# Reshaping a minibinder for a cyanobacterial Knr4/Smi1-like protein

The binder covers a mixed surface on its target, a Knr4/Smi1-like domain-containing protein from Cyanobacteriota. Helices there present leucines and aromatic rings, while neighboring strands and loops add further rings, glutamines and charges. The binder has 65 residues and three helices.

Target sequence: MSICNLPEQFKLIFNENHPLSCSDLEIIQLERQQGINLPSTYKDFLKIMGHGAGKFLRGSDCFYQHLSQIQEWAKQLLVENDFPQTLPEDAFVFFMHQGYQFSFFRLSEGDNPPTYSYCEGQEEAYFIKSHDQFSDFLSVEINLYLKSLMLLAS

Starting binder: MSERRRKLLGFEEMGRPEDLEEVVYNLVRFLDSASSSMARSGSSELTPVRQEYFDIYLFQLSQFQ

Folding the sequences together gives this model.
Amino acid sequence: MSICNLPEQFKLIFNENHPLSCSDLEIIQLERQQGINLPSTYKDFLKIMGHGAGKFLRGSDCFYQHLSQIQEWAKQLLVENDFPQTLPEDAFVFFMHQGYQFSFFRLSEGDNPPTYSYCEGQEEAYFIKSHDQFSDFLSVEINLYLKSLMLLAS
Amino acid sequence: MSERRRKLLGFEEMGRPEDLEEVVYNLVRFLDSASSSMARSGSSELTPVRQEYFDIYLFQLSQFQ
């Protein structure tokens, strides 16, 4: 399922947070620079808000200009914590929050792939499958944003 | 702690919130991750590393009052 078909939650966020799109050319350049073919659902994310969406996802490194850098930072984070695994060869890191937590999907796992995570301080010696699909990751992030607004209003 | 980790924990401008809304947003996201981890492990306590991050968010909250 494309993220442009996600529920009313995106409509609420975009009323207050104008999304800034990546162009088709920018996405093609990213794929060529990284030597990869990105999942179509993730490319839809970039086409909708790849350069930002106001306050949504601020504080995280997940927008176009940071994507190359977080590939390296994820590897550094694992080394610093003596994590016993390395990223899969086909991993693409799409999200890093505050430098202590990152998420990736595997390029071989389809157009709306499962997501995996690592967070400093986790006890597991393996990557956690955090969501069944990338679109589920986005839905959860929307809910966390809305929850933060509700807490401020109280 | 490494130079990168010190930067990410707010000893540099990287990771500094702009306002109270951002601190609360970052804290909500931290707590969701920590809760999931505790539920998976059956623990009732944060690990030492997660406690350090929690303390940083509490400090940031105190700066905005």
């Amino acid at each position: 399922m494309s993220i442009c078909n996600l529920p009313e939650q995106f409509k609420l966020i975009f009323n207050e947070n104008h999304p800034l799109s990546c162009s088709d050319l920018e996405i093609i350049q990213l794929e060529r620079q990284q030597g990869i073919n990105l999942p179509s659902t993730y490319k839809d994310f970039l086409k909708i808000m790849g350069h930002g969406a106001g306050k949504f996802l601020r504080g995280s490194d997940c927008f176009y200009q940071h994507l190359s850098q977080i590939q390296e930072w994820a590897k550094q984070l694992l080394v610093e914590n003596d994590f016993p695994q390395t990223l899969p060869e086909d991993a693409f890191v799409f999200f890093m929050h505050q430098g202590y937590q990152f998420s990736f999907f595997r390029l071989s796992e389809g157009d709306n792939p499962p997501t995996y995570s690592y967070c400093e301080g986790q006890e597991e010696a393996y990557f956690i499958k955090s969501h069944d699909q990338f679109s589920d990751f986005l839905s959860v992030e929307i809910n966390l944003y809305l929850k933060s607004l509700m807490l401020l209003a109280s | 702690m490494s130079e990168r980790r010190r930067k990410l924990l707010g000893f540099e401008e990287m990771g500094r919130p702009e306002d109270l809304e951002e601190v609360v947003y970052n804290l909500v996201r931290f707590l969701d991750s920590a809760s999931s981890s505790m539920a998976r492990s059956g623990s009732s306590e944060l690990t030492p590393v997660r406690q350090e991050y929690f303390d940083i968010y509490l400090f940031q909250l105190s700066q905005f009052q």

All structures and outcomes here come from prediction, and real binding may differ. Each trial mutates the binder and is compared with the incumbent, the best design so far. Mutations arrive together, so individual explanations are inferences.

## Arg6Ala + Arg50Gln + Tyr53Ile

What follows from shrinking three side chains? The change is predicted to improve binding, and this design becomes the incumbent. On the third helix, Gln50 meets the target's Gly121 instead of Cys119. Ile53 keeps touching the target's Tyr100 but gives up the hydrogen bond to Glu120, suggesting that compact nonpolar contact suffices. Position 6 has no lasting contact either way.

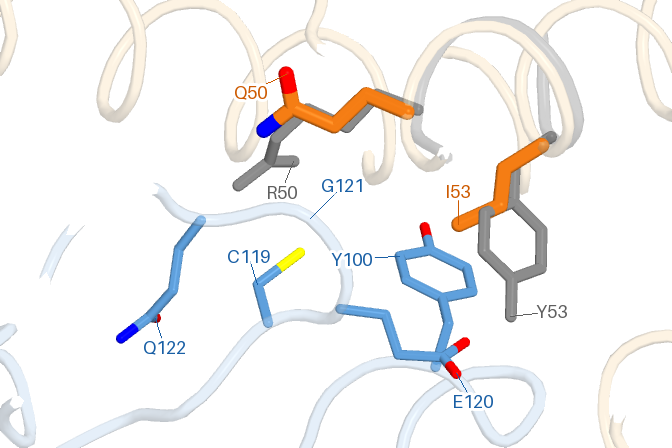
Arg50Gln and Tyr53Ile near the target's Tyr100, Cys119 and Gly121, with old side chains gray, new ones orange and target residues blue. Each close-up shows one of several predicted models, with close polar atoms joined by dashes; only those that persist from model to model count as bonds in the text.

## Asp32Leu + Ser33Leu + Tyr57Leu

How do three leucines fare? Predicted binding is reduced, so the incumbent stays. Leu33 trades a hydrogen bond to the target's Gln101 for packing, and Leu32 only grazes Leu144. The binder's new Leu57 cannot hydrogen-bond to the target's Gln98 as tyrosine does. The added hydrophobicity apparently fails to repay the lost polar contacts.

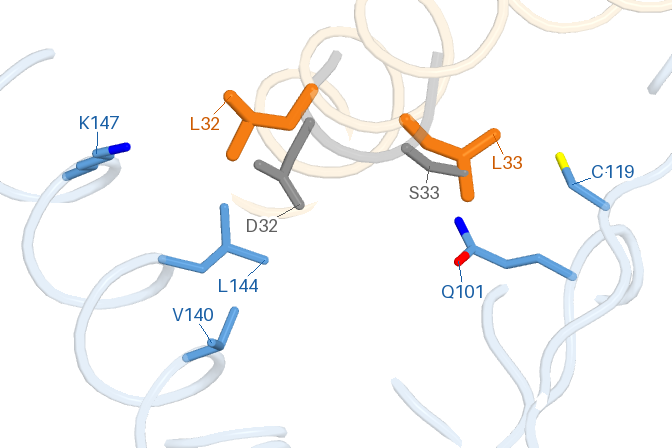
Ser33Leu and Asp32Leu beside the target's Gln101, Cys119 and Leu144.

## Leu9Thr + Asp19Asn + Leu20Phe

What about two polar substitutions and a new ring? The calculation favors them, and they join the incumbent. Phe20, on the second helix, rests against the target's Leu152 as leucine did, perhaps covering it better. Asn19 surrenders a salt bridge to the target's Arg58, and position 9 stays off the interface. Elsewhere, the binder's Tyr25 gains the target's Phe56.

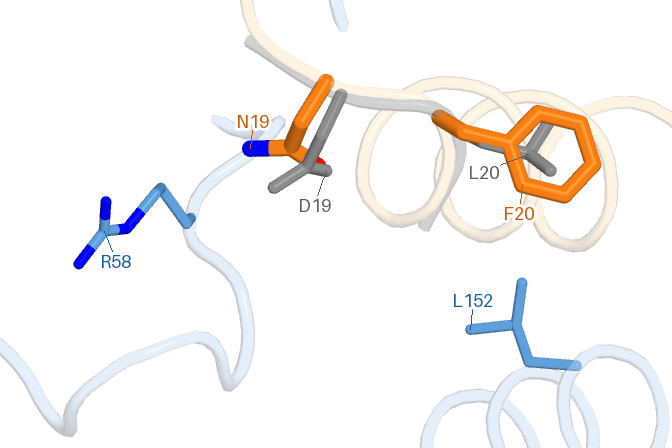
Leu20Phe and Asp19Asn with the target's Leu152 and Arg58.

## Phe20Leu + Glu45Lys + Thr47Asn

Suppose leucine returns alongside two loop mutations? This is predicted to impair binding and is set aside. Leu20 still reaches the target's Leu152, Asn47 keeps the bond to the Gly121 backbone and adds one to Glu123, and Lys45 finds no partner. These contacts explain little, although the binder's Tyr25 loses the target's Phe56.

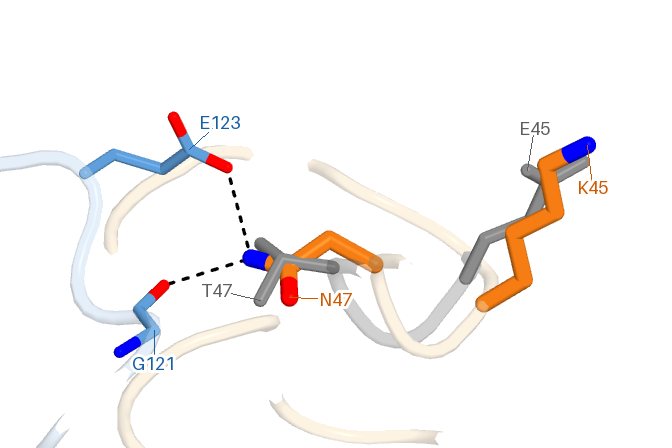
Thr47Asn and Glu45Lys, shown with the target's Gly121 and Glu123.

## Val24Ile + Arg40Lys + Gln50Tyr

Where do two conservative swaps and a tyrosine lead? Predicted binding falls sharply. Lys40 preserves the charge but loses arginine's salt bridge to the target's Glu124 and scarcely reaches Ile128, so arginine's length and shape may matter. Ile24 loses the target's Leu151, while Tyr50 adds contact with Cys119.

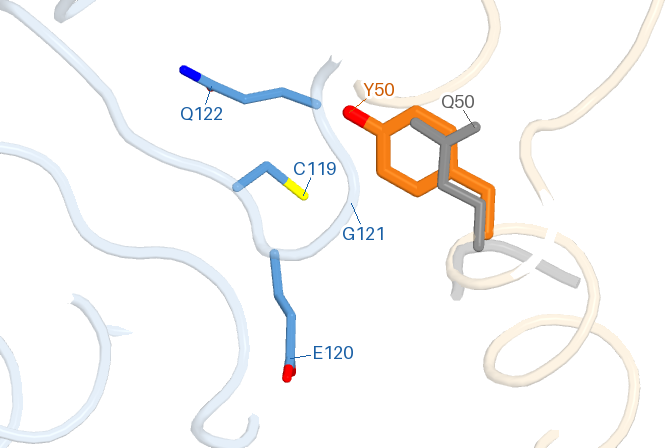
Gln50Tyr by the target's Cys119, Glu120 and Gly121.

## Glu12Asn + Arg29Thr + Val49Lys

What happens when charges are removed and added? Predicted binding is essentially unchanged, and the incumbent stays. Thr29 retains the target's His97 but loses Phe95 and the Glu141 salt bridge, which therefore looks dispensable. Lys49 lies along the target's Glu120 and Gly121 as valine does, and position 12 remains unengaged.

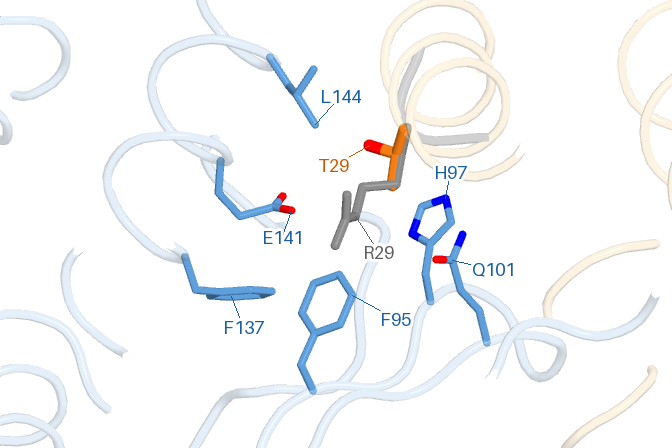
Arg29Thr facing the target's Phe95, His97 and Glu141.

## Lys7Ser + Tyr25Asn + Asn26Asp

How does a set of small polar residues do? The calculation strongly disfavors it. Tyr25 lies against the target's Phe56, Leu57, Tyr145 and Ser148 and bonds to the Leu57 backbone; asparagine keeps only Ser148. Ser7 loses the salt bridge to the target's Asp61, and Asp26 exchanges a backbone bond to His97 for a bond to Gln98. The missing ring is a plausible major cost.

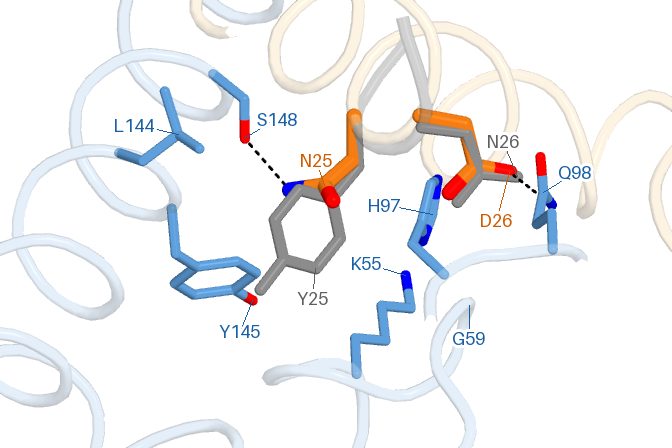
Tyr25Asn and Asn26Asp among the target's His97, Gln98, Tyr145 and Ser148.

## Arg29Asn + Gln50His + Ile53Arg

What if arginine leaves one helix and appears on another? A large loss of binding is predicted. Yet Arg53 gains a salt bridge to the target's Glu120, His50 bonds to that residue's backbone, and Asn29 bonds to Gln101 while losing Phe95 and Glu141. The binder's Tyr25 meanwhile loses the target's Phe56 and Leu57, possibly outweighing the new bonds.

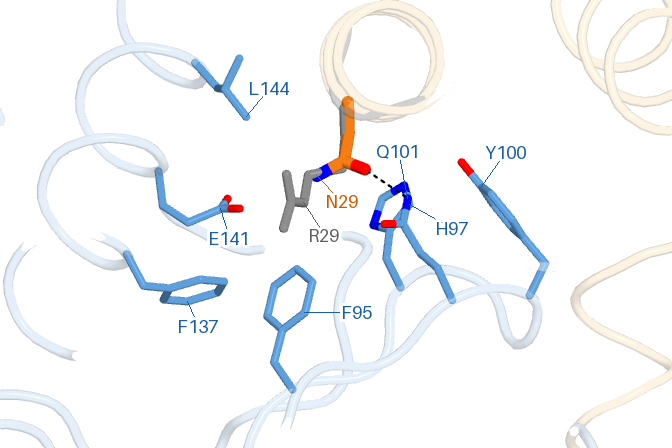
Arg29Asn near the target's His97, Gln101 and Glu141.

## Tyr25His + Phe30Ser + Val49Ile

Can histidine and serine stand in for larger rings, with isoleucine replacing valine? Predicted binding is greatly reduced. His25 touches the target's Leu144, Tyr145 and Ser148 but loses Phe56 and Leu57, and Ser30 hardly reaches Tyr100. Ile49 keeps valine's partners, which points toward the lost aromatic coverage.

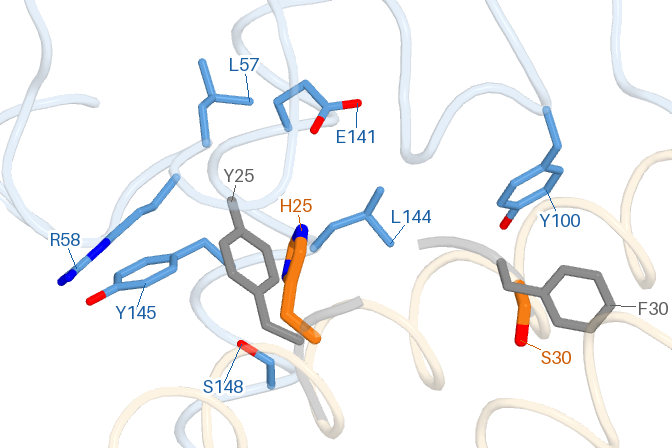
Tyr25His and Phe30Ser with the target's Leu57, Tyr100 and Tyr145.

## Asn26Asp + Gln50Arg + Ile53Tyr

What comes of restoring two starting residues and adding aspartate? The combination is strongly disfavored by the calculation. Tyr53 again bonds to the target's Glu120, Arg50 touches Gly121, and Asp26 bonds to His97 and Gln98 but no longer nestles against them. The binder's Phe30 also loses the target's Tyr100. Hydrogen bonds seem poor compensation for close fit here.

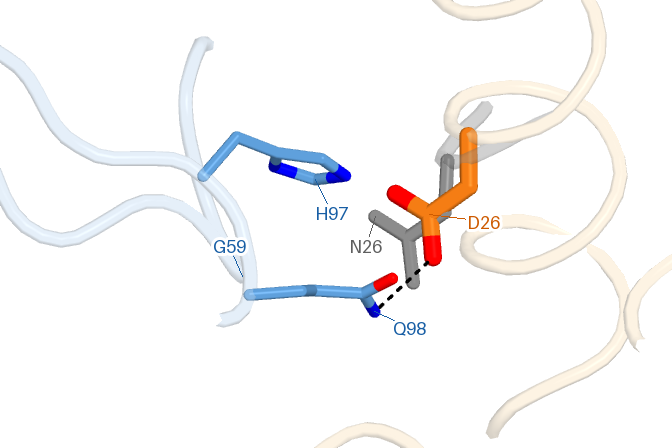
Asn26Asp beside the target's Gly59, His97 and Gln98.

## Leu8Ile + Phe20Trp + Arg29Phe

What do a branched residue and two aromatics bring? They are predicted to impair binding. Ile8 and Trp20 keep their predecessors' partners, while Phe29 spreads onto the target's Gln101 and Leu144 and forfeits the Glu141 salt bridge. The cost may lie elsewhere, since the binder's Tyr57 stops bonding to the target's His97 and Gln98.

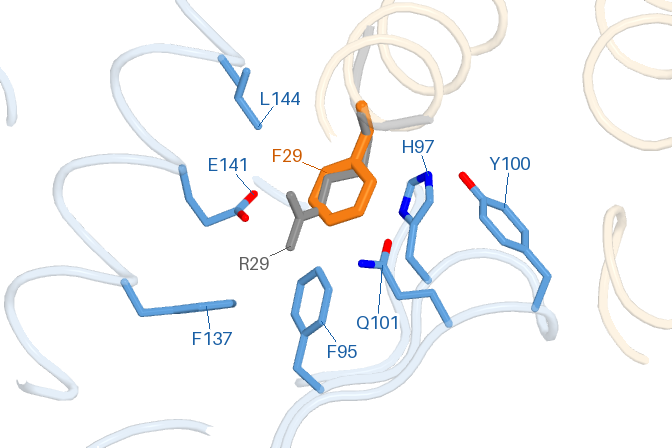
Arg29Phe amid the target's Phe95, His97, Gln101 and Leu144.

## Glu3Met + Phe20Leu + Arg40Met

How do two methionines and a leucine compare? Predicted binding is reduced. Met40 touches the target's Glu124 and Ile128 but cannot form a salt bridge, Leu20 retains Leu152, and Met3 only brushes Trp73. On the first helix, the binder's Arg4 also loses the target's Leu77, Glu80 and Met96, leaving several possible causes.

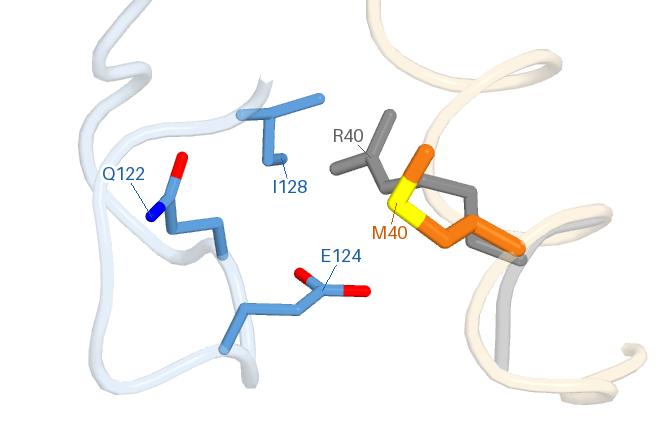
Arg40Met next to the target's Glu124 and Ile128.

## Arg5Glu + Leu8Arg + Arg29Lys

What does redistributing charge do? The calculation finds little difference, and the incumbent remains. Glu5 loses salt bridges to the target's Glu80 and Glu120 and puts a like charge near Glu80, but Arg8 picks up Glu120, perhaps compensating. Lys29 leaves the target's Glu141 and bonds to Ser60 and the Arg58 backbone.

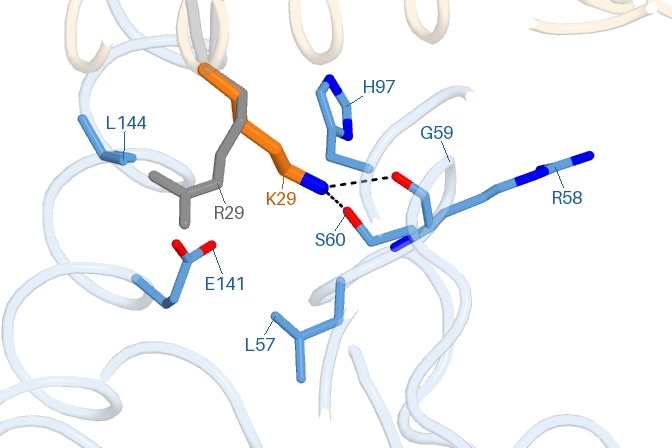
Arg29Lys with the target's Arg58, Ser60, His97 and Glu141.

## Lys7Ile + Glu21Lys + Ile53Asn

And if one charge is removed, another reversed and an isoleucine made polar? Predicted binding drops steeply. Ile7 loses the target's Asp61 and Trp73, while Lys21 forfeits the salt bridge to Lys55. Asn53 still meets the target's Tyr100, with less nonpolar surface to offer. Poorer charge matching could account for much of this.

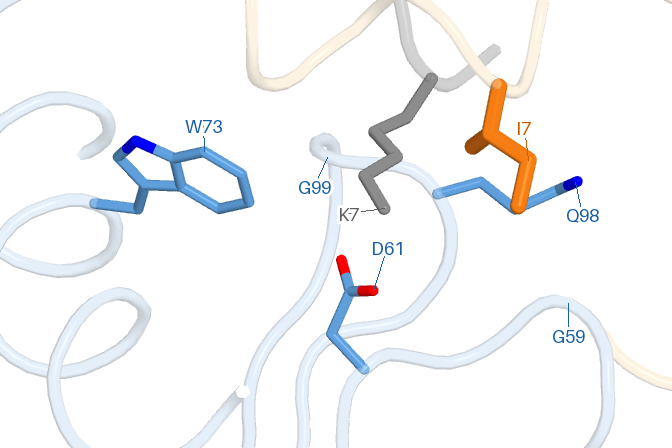
Lys7Ile near the target's Gly59, Asp61, Trp73 and Gln98.

## Arg5Pro + Val24Ala + Ser41Gln

How are proline, alanine and glutamine received? The calculation disfavors them. Pro5 abandons arginine's salt bridges and may disturb the first helix, where Lys7 loses the target's Asp61. Ala24 no longer reaches the target's Leu151, and Gln41 bonds to Glu124 instead of Glu123.

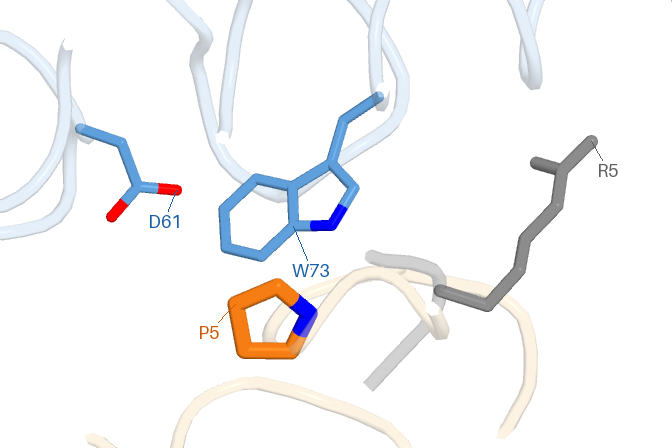
Arg5Pro with the target's Asp61 and Trp73, the old binder overlaid on the new pose.

## Glu3Arg + Arg40Ile + Tyr57Trp

What results from arginine, isoleucine and tryptophan together? They are predicted to impair binding severely. The binder's Trp57 still touches the target's Gln98 and Tyr100 but lacks tyrosine's hydrogen bonds to them and to His97. Ile40 loses the salt bridge to the target's Glu124. Arg3 keeps the target's Trp73, while neighboring Arg4 loses Leu77, Glu80 and Met96.

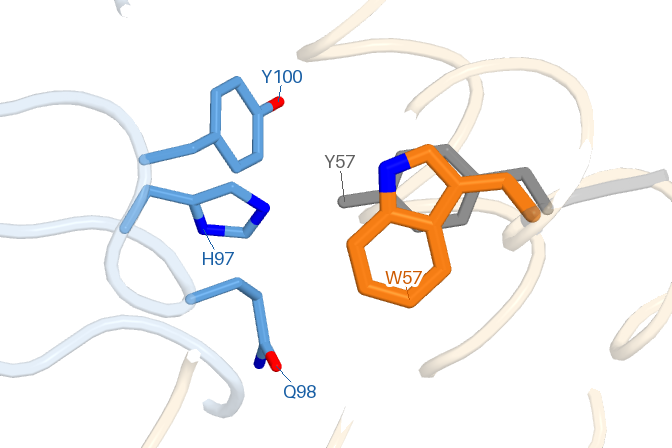
Tyr57Trp against the target's His97, Gln98 and Tyr100.

## Asn26Gly + Val28Ala + Tyr57Trp

What if that tryptophan accompanies two smaller residues? Predicted binding is reduced. Gly26 makes only glancing contact with the target's His97, Ala28 loosens valine's fit against Leu144, Lys147 and Ser148, and the binder's Trp57 again lacks tyrosine's bonds. Each could contribute.

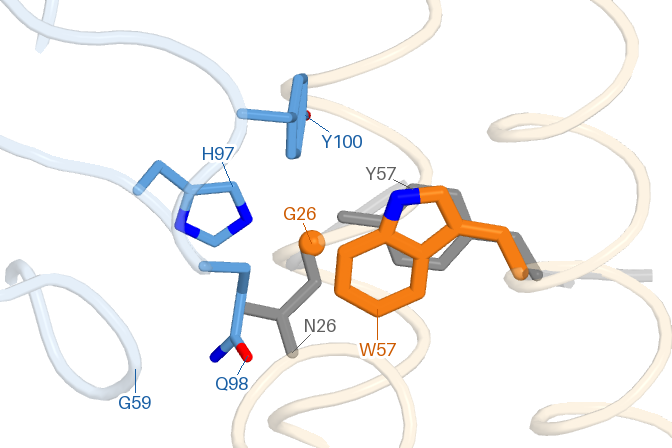
Tyr57Trp and Asn26Gly around the target's His97, Gln98 and Tyr100.

## Glu3Leu + Glu22Asp + Arg29Glu

What does a leucine do alongside two acidic substitutions? Predicted binding is about level, so the incumbent stands. Glu29 brings a like charge near the target's Glu141, but Asp22 gains a salt bridge to Arg58, and Leu3 reaches Met96 and Gly99 besides Trp73. The binder's Arg4 switches from the target's Glu80 to Glu120. Gains and losses may cancel.

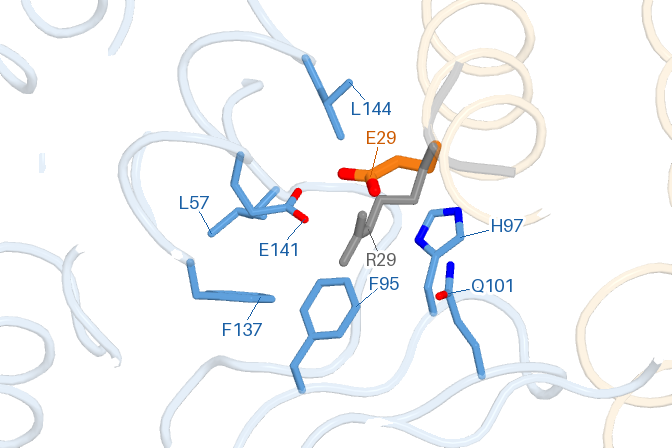
Arg29Glu facing the target's Phe95, His97 and Glu141.

## What this target wants from a binder

The best design comes from the third trial and carries Arg6Ala + Leu9Thr + Asp19Asn + Leu20Phe + Arg50Gln + Tyr53Ile. It is predicted to bind better than the start, with a confidently modelled interface.

Final binder: MSERRAKLTGFEEMGRPENFEEVVYNLVRFLDSASSSMARSGSSELTPVQQEIFDIYLFQLSQFQ

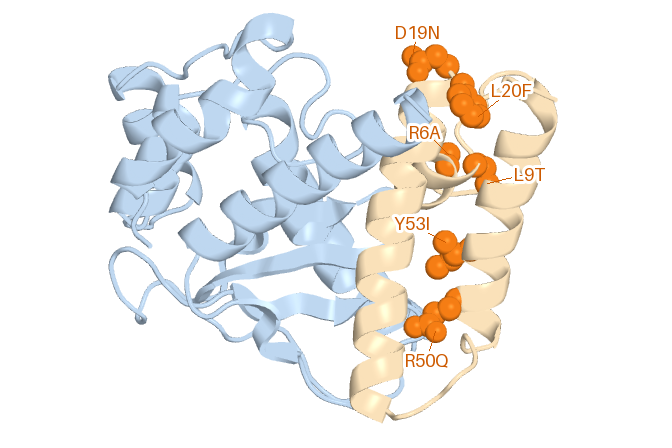
The final complex, with the target pale blue, the binder pale orange and side chains that differ from the start as orange spheres.

Although no mutation is tested alone, the predictions favor keeping the second helix's close fit: Phe20 and Val24 on the target's Leu152, Tyr25 between Phe56 and Tyr145, neutral Asn26 at His97, Val28 against Leu144, and Phe30 on Tyr100. On the third helix they favor glutamine at 50, compact nonpolar isoleucine at 53, and tyrosine at 57, which both packs and hydrogen-bonds.

The favored charges pair the binder's Lys7, Glu21 and Arg40 with the target's Asp61, Lys55 and Glu124, respectively. Position 29 is more permissive, accepting threonine, lysine or glutamate in the combinations tried. The predictions argue against shrinking the rings at 20, 25 and 30, replacing Arg40, putting proline in the first helix, or buying extra polar bonds at the expense of packing.